Target, a DUF3558 domain-containing protein from Myxococcia: MRRWSLCLAVLAGCSADTPAPLQPLDCVPAQPGELLQRGGAYYRCVDAQLIDGVGCGPEGYPLGYGAKYADRFALEIHPVLSEAGQRFLEDTGACLQQRMAAWITSGSSCGEVWTQAFEDHPGCYLDSGFCALELGDTLIISAAVDPEDHQLPEQQAQLEVIAAGCLDP

Starting nanobody (VHH): QVQLVESGGGLVQAGGSLRLSCAASGYTSSIYATGWYRQAPGKERELVAGIYRNKPVTYYADSVKGRFTISRDNAKNTVYLQMNSLKPEDTAVYYCAALLLGYILPLYWGQGTQVTVSS

The two are predicted to dock like this:
């Protein structure tokens, strides 16, 4: 981060009037092969670095959705899926984390994280082969999501995009 | 929206049979698949059997293969679970859930029906 070119124009008021540069978070998103052992670790790292270390808390996306389901899928769901279902969870989990890492910064608000994280879901699901899942895997994965989370308006809109993608791949 | 009502649970001796019914109402033409799940006290809920609404494809958990049969009557908007050769391990609350056509993650759940298998 170099600010010397910006300060040339406004020497006396540069630091007082110039917002701090946005910084990437110091969190490494998982690769597919890492998800089983790492679970929600990426999301816990993210939450610890948002809002000057306060985080978005247990009701925010990183802890309340991302880490919750990354842990649950790694510990409880992955072992009971077919090999294809296991690959889907690994690829989707990595995709979601890697997309978040590409846009999240030290200046991200909890509302922005919530909105953008859910906007990444349909693309990651479709790219990871959701439409080709076997019936058992589909029903096991769907049942792992808490009923309260099925009711979220953002979740409903994202599910409609997934359904359209499966019909017209 | 879809509403589901389970019925047919009860107390039965080991080796006996029960037939569970899952009656759907509301926007039933949007149902993509129906699953039967069960939850025993202190255990996590598990998928037992599943069926597509419009395909002859079913799923069974290994623990019930050969003993349970899932079927459907689309004219009645009802899915059945025939449970034969029941064991005490089958004791649980049985839930049906419907996955809607075009809605891959959202399940609509029934209230559950108790099945108790005595030794």
């Amino acid at each position: 981060m170099r600010r010397w070119s910006l300060c040339l124009a406004v020497l006396a008021g540069c630091s007082a009037d110039t917002p701090a540069p946005l910084q990437p978070l110091d969190c490494v998103p998982a690769q597919p092969g890492e998800l089983l052992q790492r679970g929600g670790a990426y999301y816990r790292c993210v939450d610890a670095q948002l809002i000057d270390g306060v985080g978005c808390g247990p009701e925010g996306y990183p802890l309340g959705y991302g880490a919750k389901y990354a842990d649950r899928f790694a510990l409880e769901i992955h072992p009971v899926l077919s090999e294809a279902g296991q690959r889907f969870l690994e690829d989707t989990g990595a995709c979601l984390q890697q997309r978040m890492a590409a846009w999240i910064t030290s200046g991200s608000s909890c509302g922005e994280v919530w909105t953008q994280a859910f906007e990444d879901h349909p693309g990651c699901y479709l790219d990871s082969g959701f439409c080709a899942l076997e019936l058992g895997d589909t029903l096991i994965i769907s049942a792992a999501v808490d009923p309260e989370d099925h009711q979220l308006p953002e979740q409903q809109a994202q599910l409609e995009v997934i359904a359209a993608g499966c019909l017209d791949p | 929206q879809v509403q589901l009502v389970e019925s047919g649970g009860g107390l039965v001796q080991a080796g006996g049979s029960l037939r569970l019914s899952c009656a759907a109402s509301g926007y039933t033409s949007s149902i993509y698949a129906t699953g039967w799940y069960r939850q025993a006290p202190g255990k996590e809920r598990e998928l037992v059997a599943g069926i597509y609404r419009n395909k002859p494809v079913t799923y069974y958990a290994d623990s019930v293969k050969g003993r349970f049969t899932i079927s459907r009557d689309n004219a009645k908007n009802t899915v059945y679970l025939q449970m034969n050769s029941l064991k005490p391990e089958d004791t649980a609350v049985y839930y049906c859930a419907a996955l809607l056509l075009g809605y891959i993650l959202p399940l609509y759940w029934g209230q559950g029906t108790q099945v108790t298998v005595s030794s």

The site was a mostly helical, largely hydrophobic surface. The binder's CDR2 lay against target L135 and G136, its framework residues Y37, L47 and W109 covered the target from G136 to A143, and CDR3 reached across to target Y125, F130, H150 and L159. Numbering is sequential along each chain and follows no antibody scheme. All structures and binding effects here were computed, not measured.

The first variant made two CDR3 replacements, G102N and L107A. G102 had only grazed target L159 and A163, while L107 had rested on target S142 and A143. The prediction was essentially unchanged, so the starting design remained the baseline. N102 and A107 made only marginal contact, but binder Y103 gained target L159 and binder I104 gained target A163, which may have offset the lost leucine.

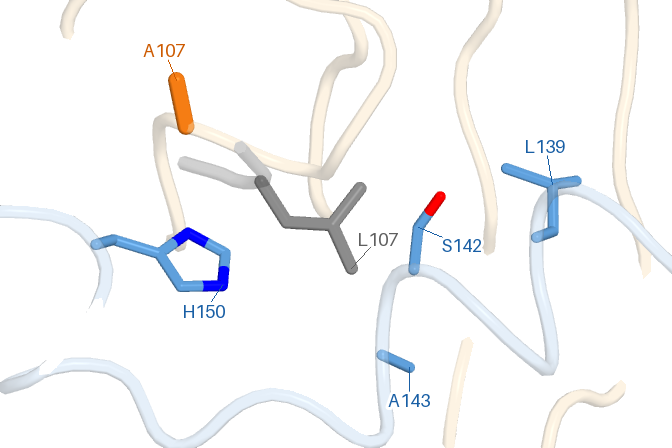
L107A beside target L139, S142, A143 and H150, with the old side chain gray, the new one orange and target residues blue. The close-ups each come from a single predicted structure, whose polar contacts are dashed; a bond that most other predictions lack is treated as absent in the text.

Next came Y103T and P106A, also in CDR3, where the tyrosine had lain against target E160 and the proline against target H150 and L159. This variant was a better predicted binder and became the baseline. T103 now met target Q155, A106 kept target H150, and binder L99 lost its packing with target L139. Those contacts do not explain the gain, and neither replacement can be credited alone.

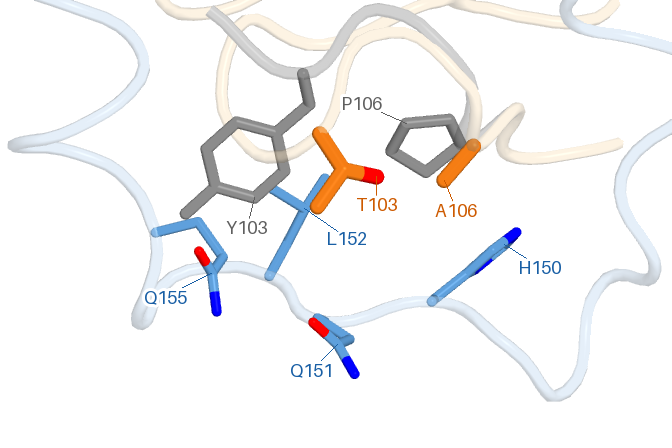
Y103T and P106A near target H150, Q151, L152 and Q155, with the old binder laid onto the new pose.

Y52D in CDR2 and Y108W in CDR3 replaced tyrosines that had touched target L135 and H150, respectively. The pair came out level in the prediction and was not kept. D52 only brushed target L135, and W108 found no steady partner. Binder Y59 also lost that leucine, but binder V57 moved against it, perhaps supplying enough hydrophobic cover.

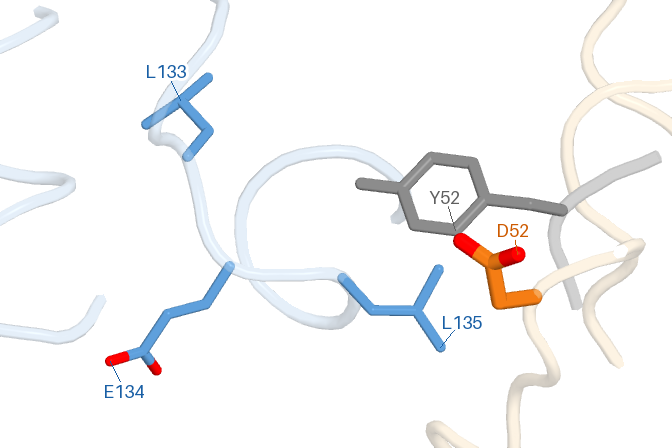
Y52D next to target L133, E134 and L135.

I104V was then combined with L107A. I104 had touched target F130 and made a backbone hydrogen bond to target S142; L107 had covered target S142 and A143, with a backbone hydrogen bond to target H150. Predicted binding was about the same, and the baseline stayed. V104 kept the isoleucine's contacts and added target A163, and binder L99 regained target L139. A107 made little contact, so neighbours again seemed to compensate.

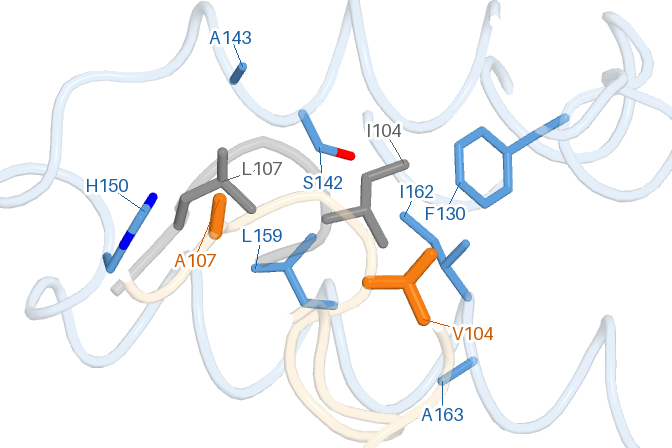
I104V and L107A among target F130, S142, A143, H150 and A163.

Another variant paired G35K in CDR1 with L107Y. The glycine had sat just within reach of target L139, and the leucine on target S142 and A143. It was a far poorer predicted binder and was dropped. No reliable pose emerged, leaving no new contacts to read. A long, charged lysine may have had no room beside the target leucine, though the tyrosine could also have contributed.

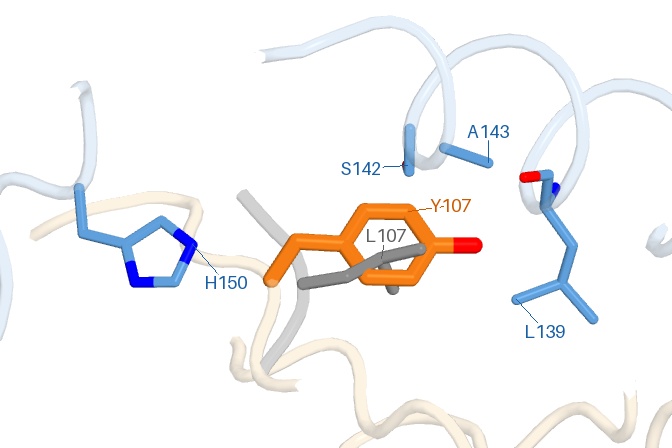
L107Y near target L139, S142, A143 and H150, with the variant laid onto the baseline pose.

In CDR2, G50N, T58V and Y59H came together. G50 had lightly touched target L135 and L139, T58 had skimmed target L135, and Y59 had covered target L135 and G136. The variant came out far behind in the prediction and was discarded. It could not be placed on the target with confidence. Plausibly, asparagine crowded a close approach while histidine offered a less hydrophobic face.

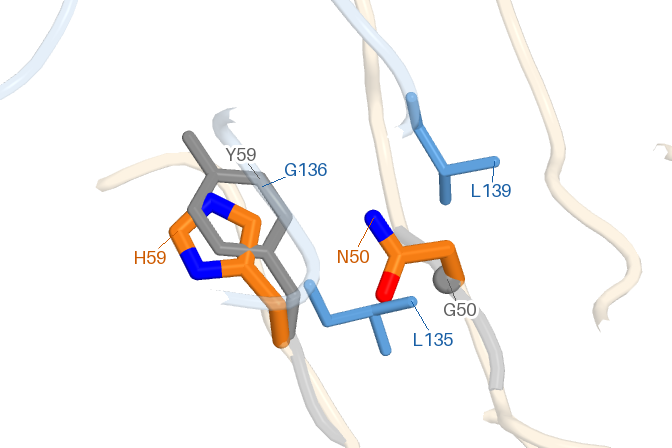
Y59H and G50N by target L135, G136 and L139, with the variant laid onto the baseline pose.

Y32L and G35V changed CDR1, where Y32 had leaned on target F130 and G35 had bordered target L139. This was expected to be a much weaker binder, so the baseline held. Again the pose was uncertain. Valine is uncharged, so if position 35 was responsible, bulk alone may have been enough.

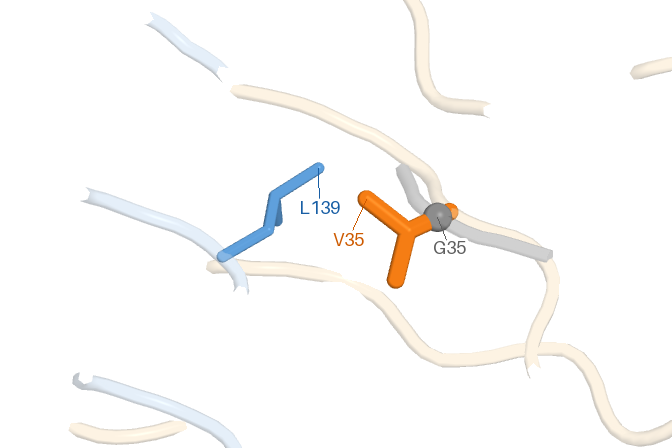
G35V beside target L139, with the variant laid onto the baseline pose.

The next variant combined Y32N, L101H and I104P. Y32 and I104 had both touched target F130, the backbone of I104 had bonded to target S142, and L101 had grazed target L159. It came out far ahead in the prediction, and all three replacements entered the baseline.

The pose shifted, and P104 nestled among target F130, L159, I162 and A163. Binder Y37 gained packing on target L139, and binder L105 on target S142. N32 had no steady contact, and H101 only brushed target A163. Proline's compact ring probably suited this hydrophobic patch while stiffening the loop, but its share was not isolated; removing Y32 might also have allowed the shift.

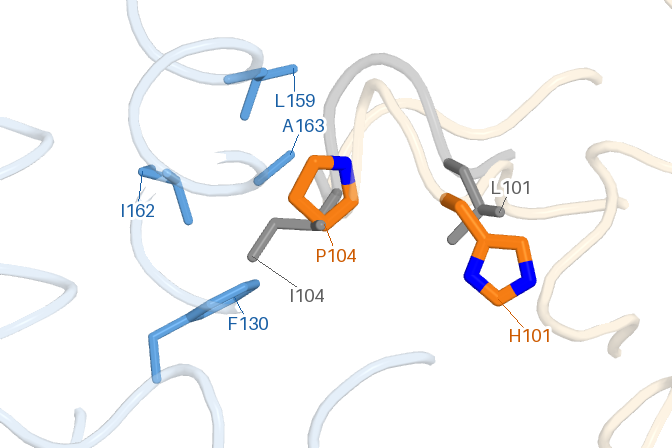
I104P and L101H with target F130, L159, I162 and A163, the old binder laid onto the new pose.

G35P, G50R and L99S all altered residues around target L139, which L99 had pressed against and both glycines had just reached. Together they were expected to hurt badly, and none was kept. There was no dependable pose to inspect. Likely causes included crowding at the glycine sites, backbone strain from proline and the loss of a hydrophobic partner for the target leucine.

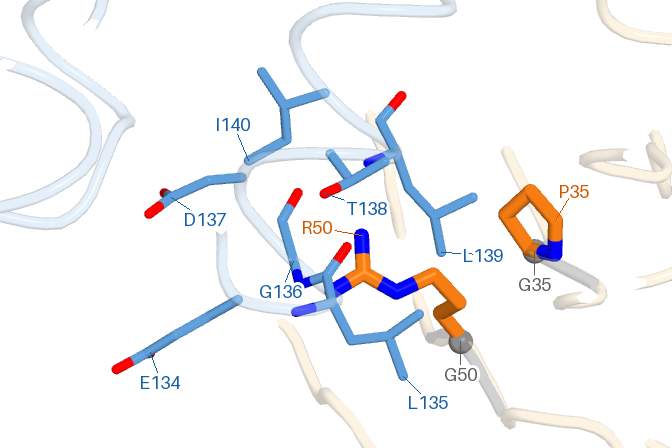
G50R and G35P along target E134 to I140, with the variant laid onto the baseline pose.

I51F, Y52A and T103S followed. Y52 had rested on target L135, which I51 scarcely reached, and T103 by now lay on target L159. The variant was a poorer predicted binder and was set aside. F51 stayed peripheral, A52 still met target L135, joined by binder V57, and S103 largely lost target L159. Since an earlier variant had tolerated losing Y52, the missing threonine methyl or the bulkier F51 seemed the likelier cause.

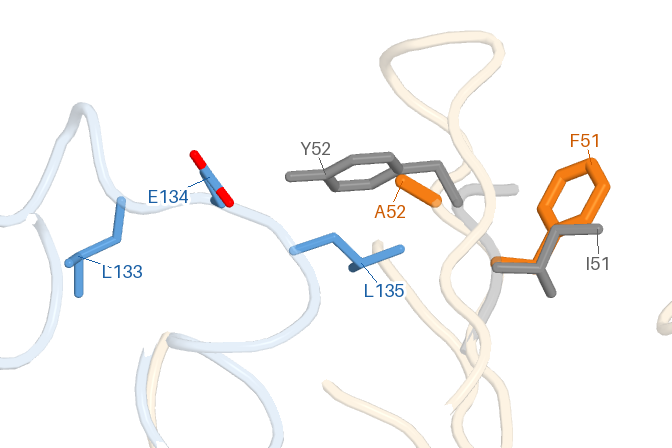
Y52A and I51F near target L133, E134 and L135.

T58R and L99F replaced a threonine at the fringe of target L135 and a leucine lying on target L139. The prediction put this variant far behind the baseline, which stayed. R58 remained marginal, while F99 touched both target T138 and L139, so the contacts alone do not account for the drop. The ring may have fitted poorly, or the arginine's charge may have been unwelcome near a hydrophobic surface.

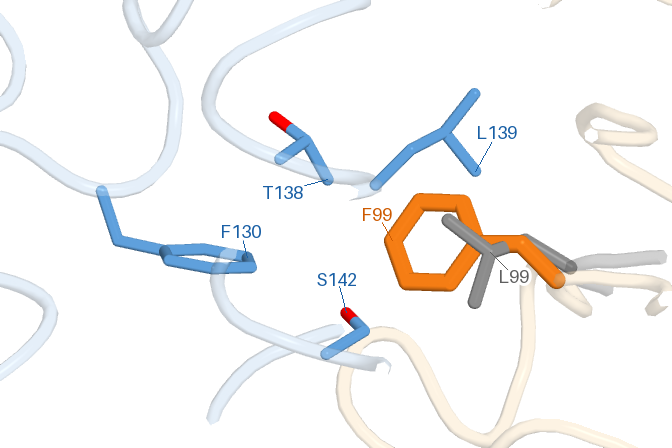
L99F among target F130, T138, L139 and S142.

With T34D and Y59F, the old threonine had been in faint contact with target L139, and the tyrosine had covered target L135 and G136. Predicted binding hardly moved, and neither replacement was carried forward. D34 stayed at the margin and F59 kept both contacts, suggesting that the ring mattered more than its hydroxyl.

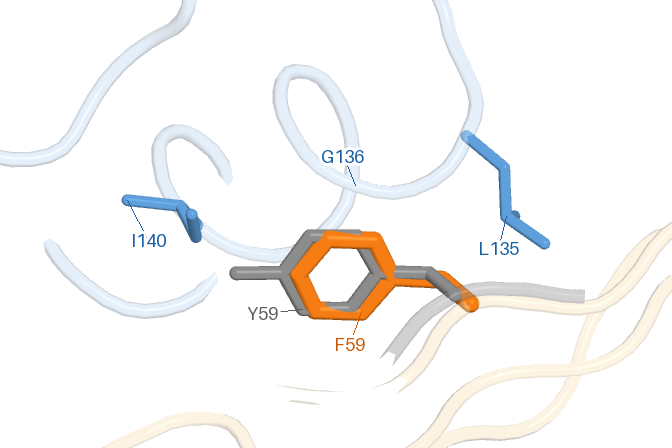
Y59F beside target L135, G136 and I140.

H101L and P104I restored two starting residues, alongside T103R. H101 had grazed target A163, T103 had touched target L159, and P104 had sat among target F130, L159, I162 and A163. The result was expected to be a weaker binder and was not adopted. L101 had no steady contact, R103 only skimmed target Q156 and E160, and I104 kept just target F130 and A163. This fitted a role for proline in engaging the whole patch, although the other replacements confounded the comparison.

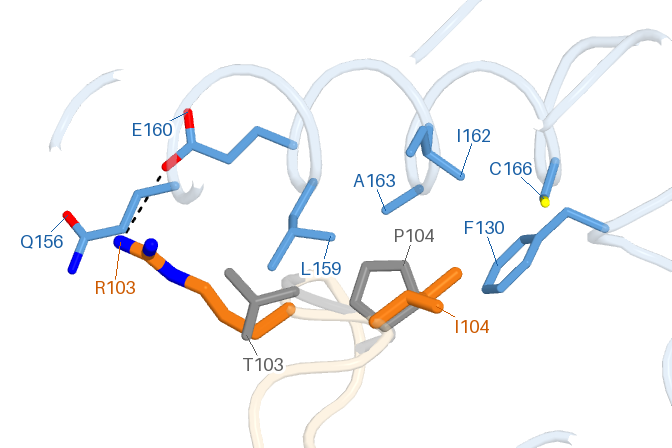
P104I and T103R with target F130, Q156, L159, E160, I162 and A163.

L99Q, T103Y and L105I were all in CDR3. L99 had touched target L139, T103 target L159, and L105 target Y125, F130, S142 and L159. The variant came out behind in the prediction, leaving the baseline in place. Q99 kept its packing and hydrogen-bonded to target T138 and S142, while Y103 stayed on target L159. The backbones of binder P104 and I105 bonded to target S142 and H150, respectively. However, I105 no longer packed against target Y125 or S142, and P104 lost target A163. New hydrogen bonds, which carry a cost in shedding water, apparently did not repay the lost packing.

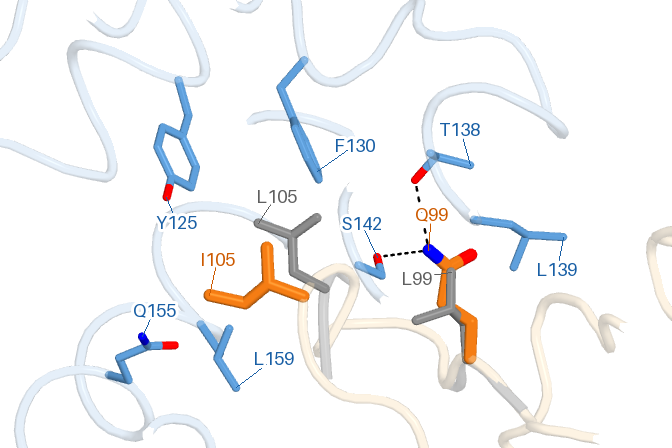
L105I and L99Q among target Y125, F130, T138, L139, S142 and L159.

G35W, L105K and L107F changed the glycine beside target L139, the leucine spanning target Y125, F130, S142 and L159, and the leucine on target S142 and A143. This was a much poorer predicted binder and was rejected. It took a different pose, with W35 on target L139 and I140, K105 just reaching target E76, and F107 against target E76 and V80, its backbone bonded to that glutamate. Bulk at 35 and a charge in place of L105 probably made the earlier arrangement untenable.

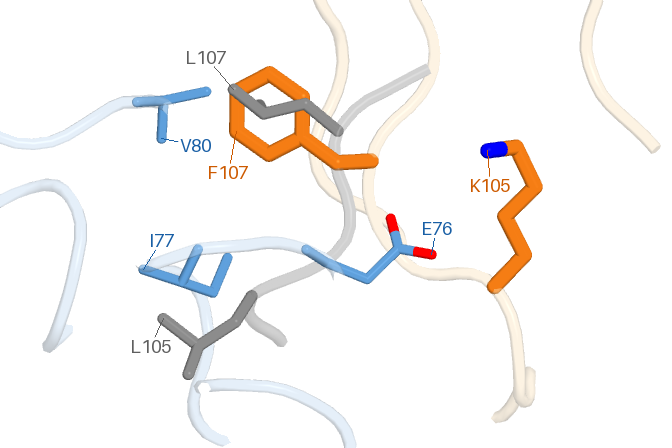
L105K and L107F near target E76, I77 and V80, with the old binder laid onto the new pose.

The best design overall carried Y32N, L101H, Y103T, I104P and P106A. It was a far better predicted binder than the start, with a confidently modelled interface.

Its sequence: QVQLVESGGGLVQAGGSLRLSCAASGYTSSINATGWYRQAPGKERELVAGIYRNKPVTYYADSVKGRFTISRDNAKNTVYLQMNSLKPEDTAVYYCAALLHGTPLALYWGQGTQVTVSS

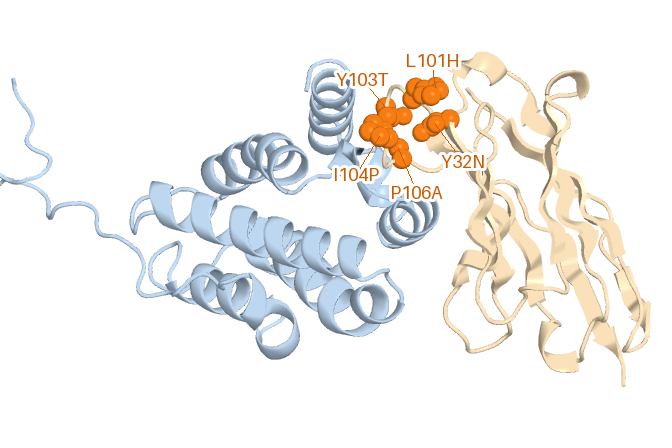
The whole final complex, with the target pale blue, the binder pale orange and side chains that differ from the start as orange spheres.

Against this target, the predictions favored compact, hydrophobic contact. In CDR3, that meant proline at 104 against target F130, L159, I162 and A163, leucine at 105 reaching target Y125, and small neighbours, T103 and A106, on target L159 and H150. Binder Y37, L47 and L99 surrounded target L139, and binder W109 covered target A143, though the framework residues were never varied. An aromatic ring at 59, tyrosine or phenylalanine, suited target L135 and G136. Binder positions 52 and 107 were more forgiving when neighbours picked up contacts.

The predictions also favored keeping glycine at binder positions 35 and 50: every variant that changed either fell far behind, although always with other replacements present. With the same caveat, they argued against polar or bulkier residues at 99, a charge at 105, and trading snug hydrophobic packing for extra hydrogen bonds.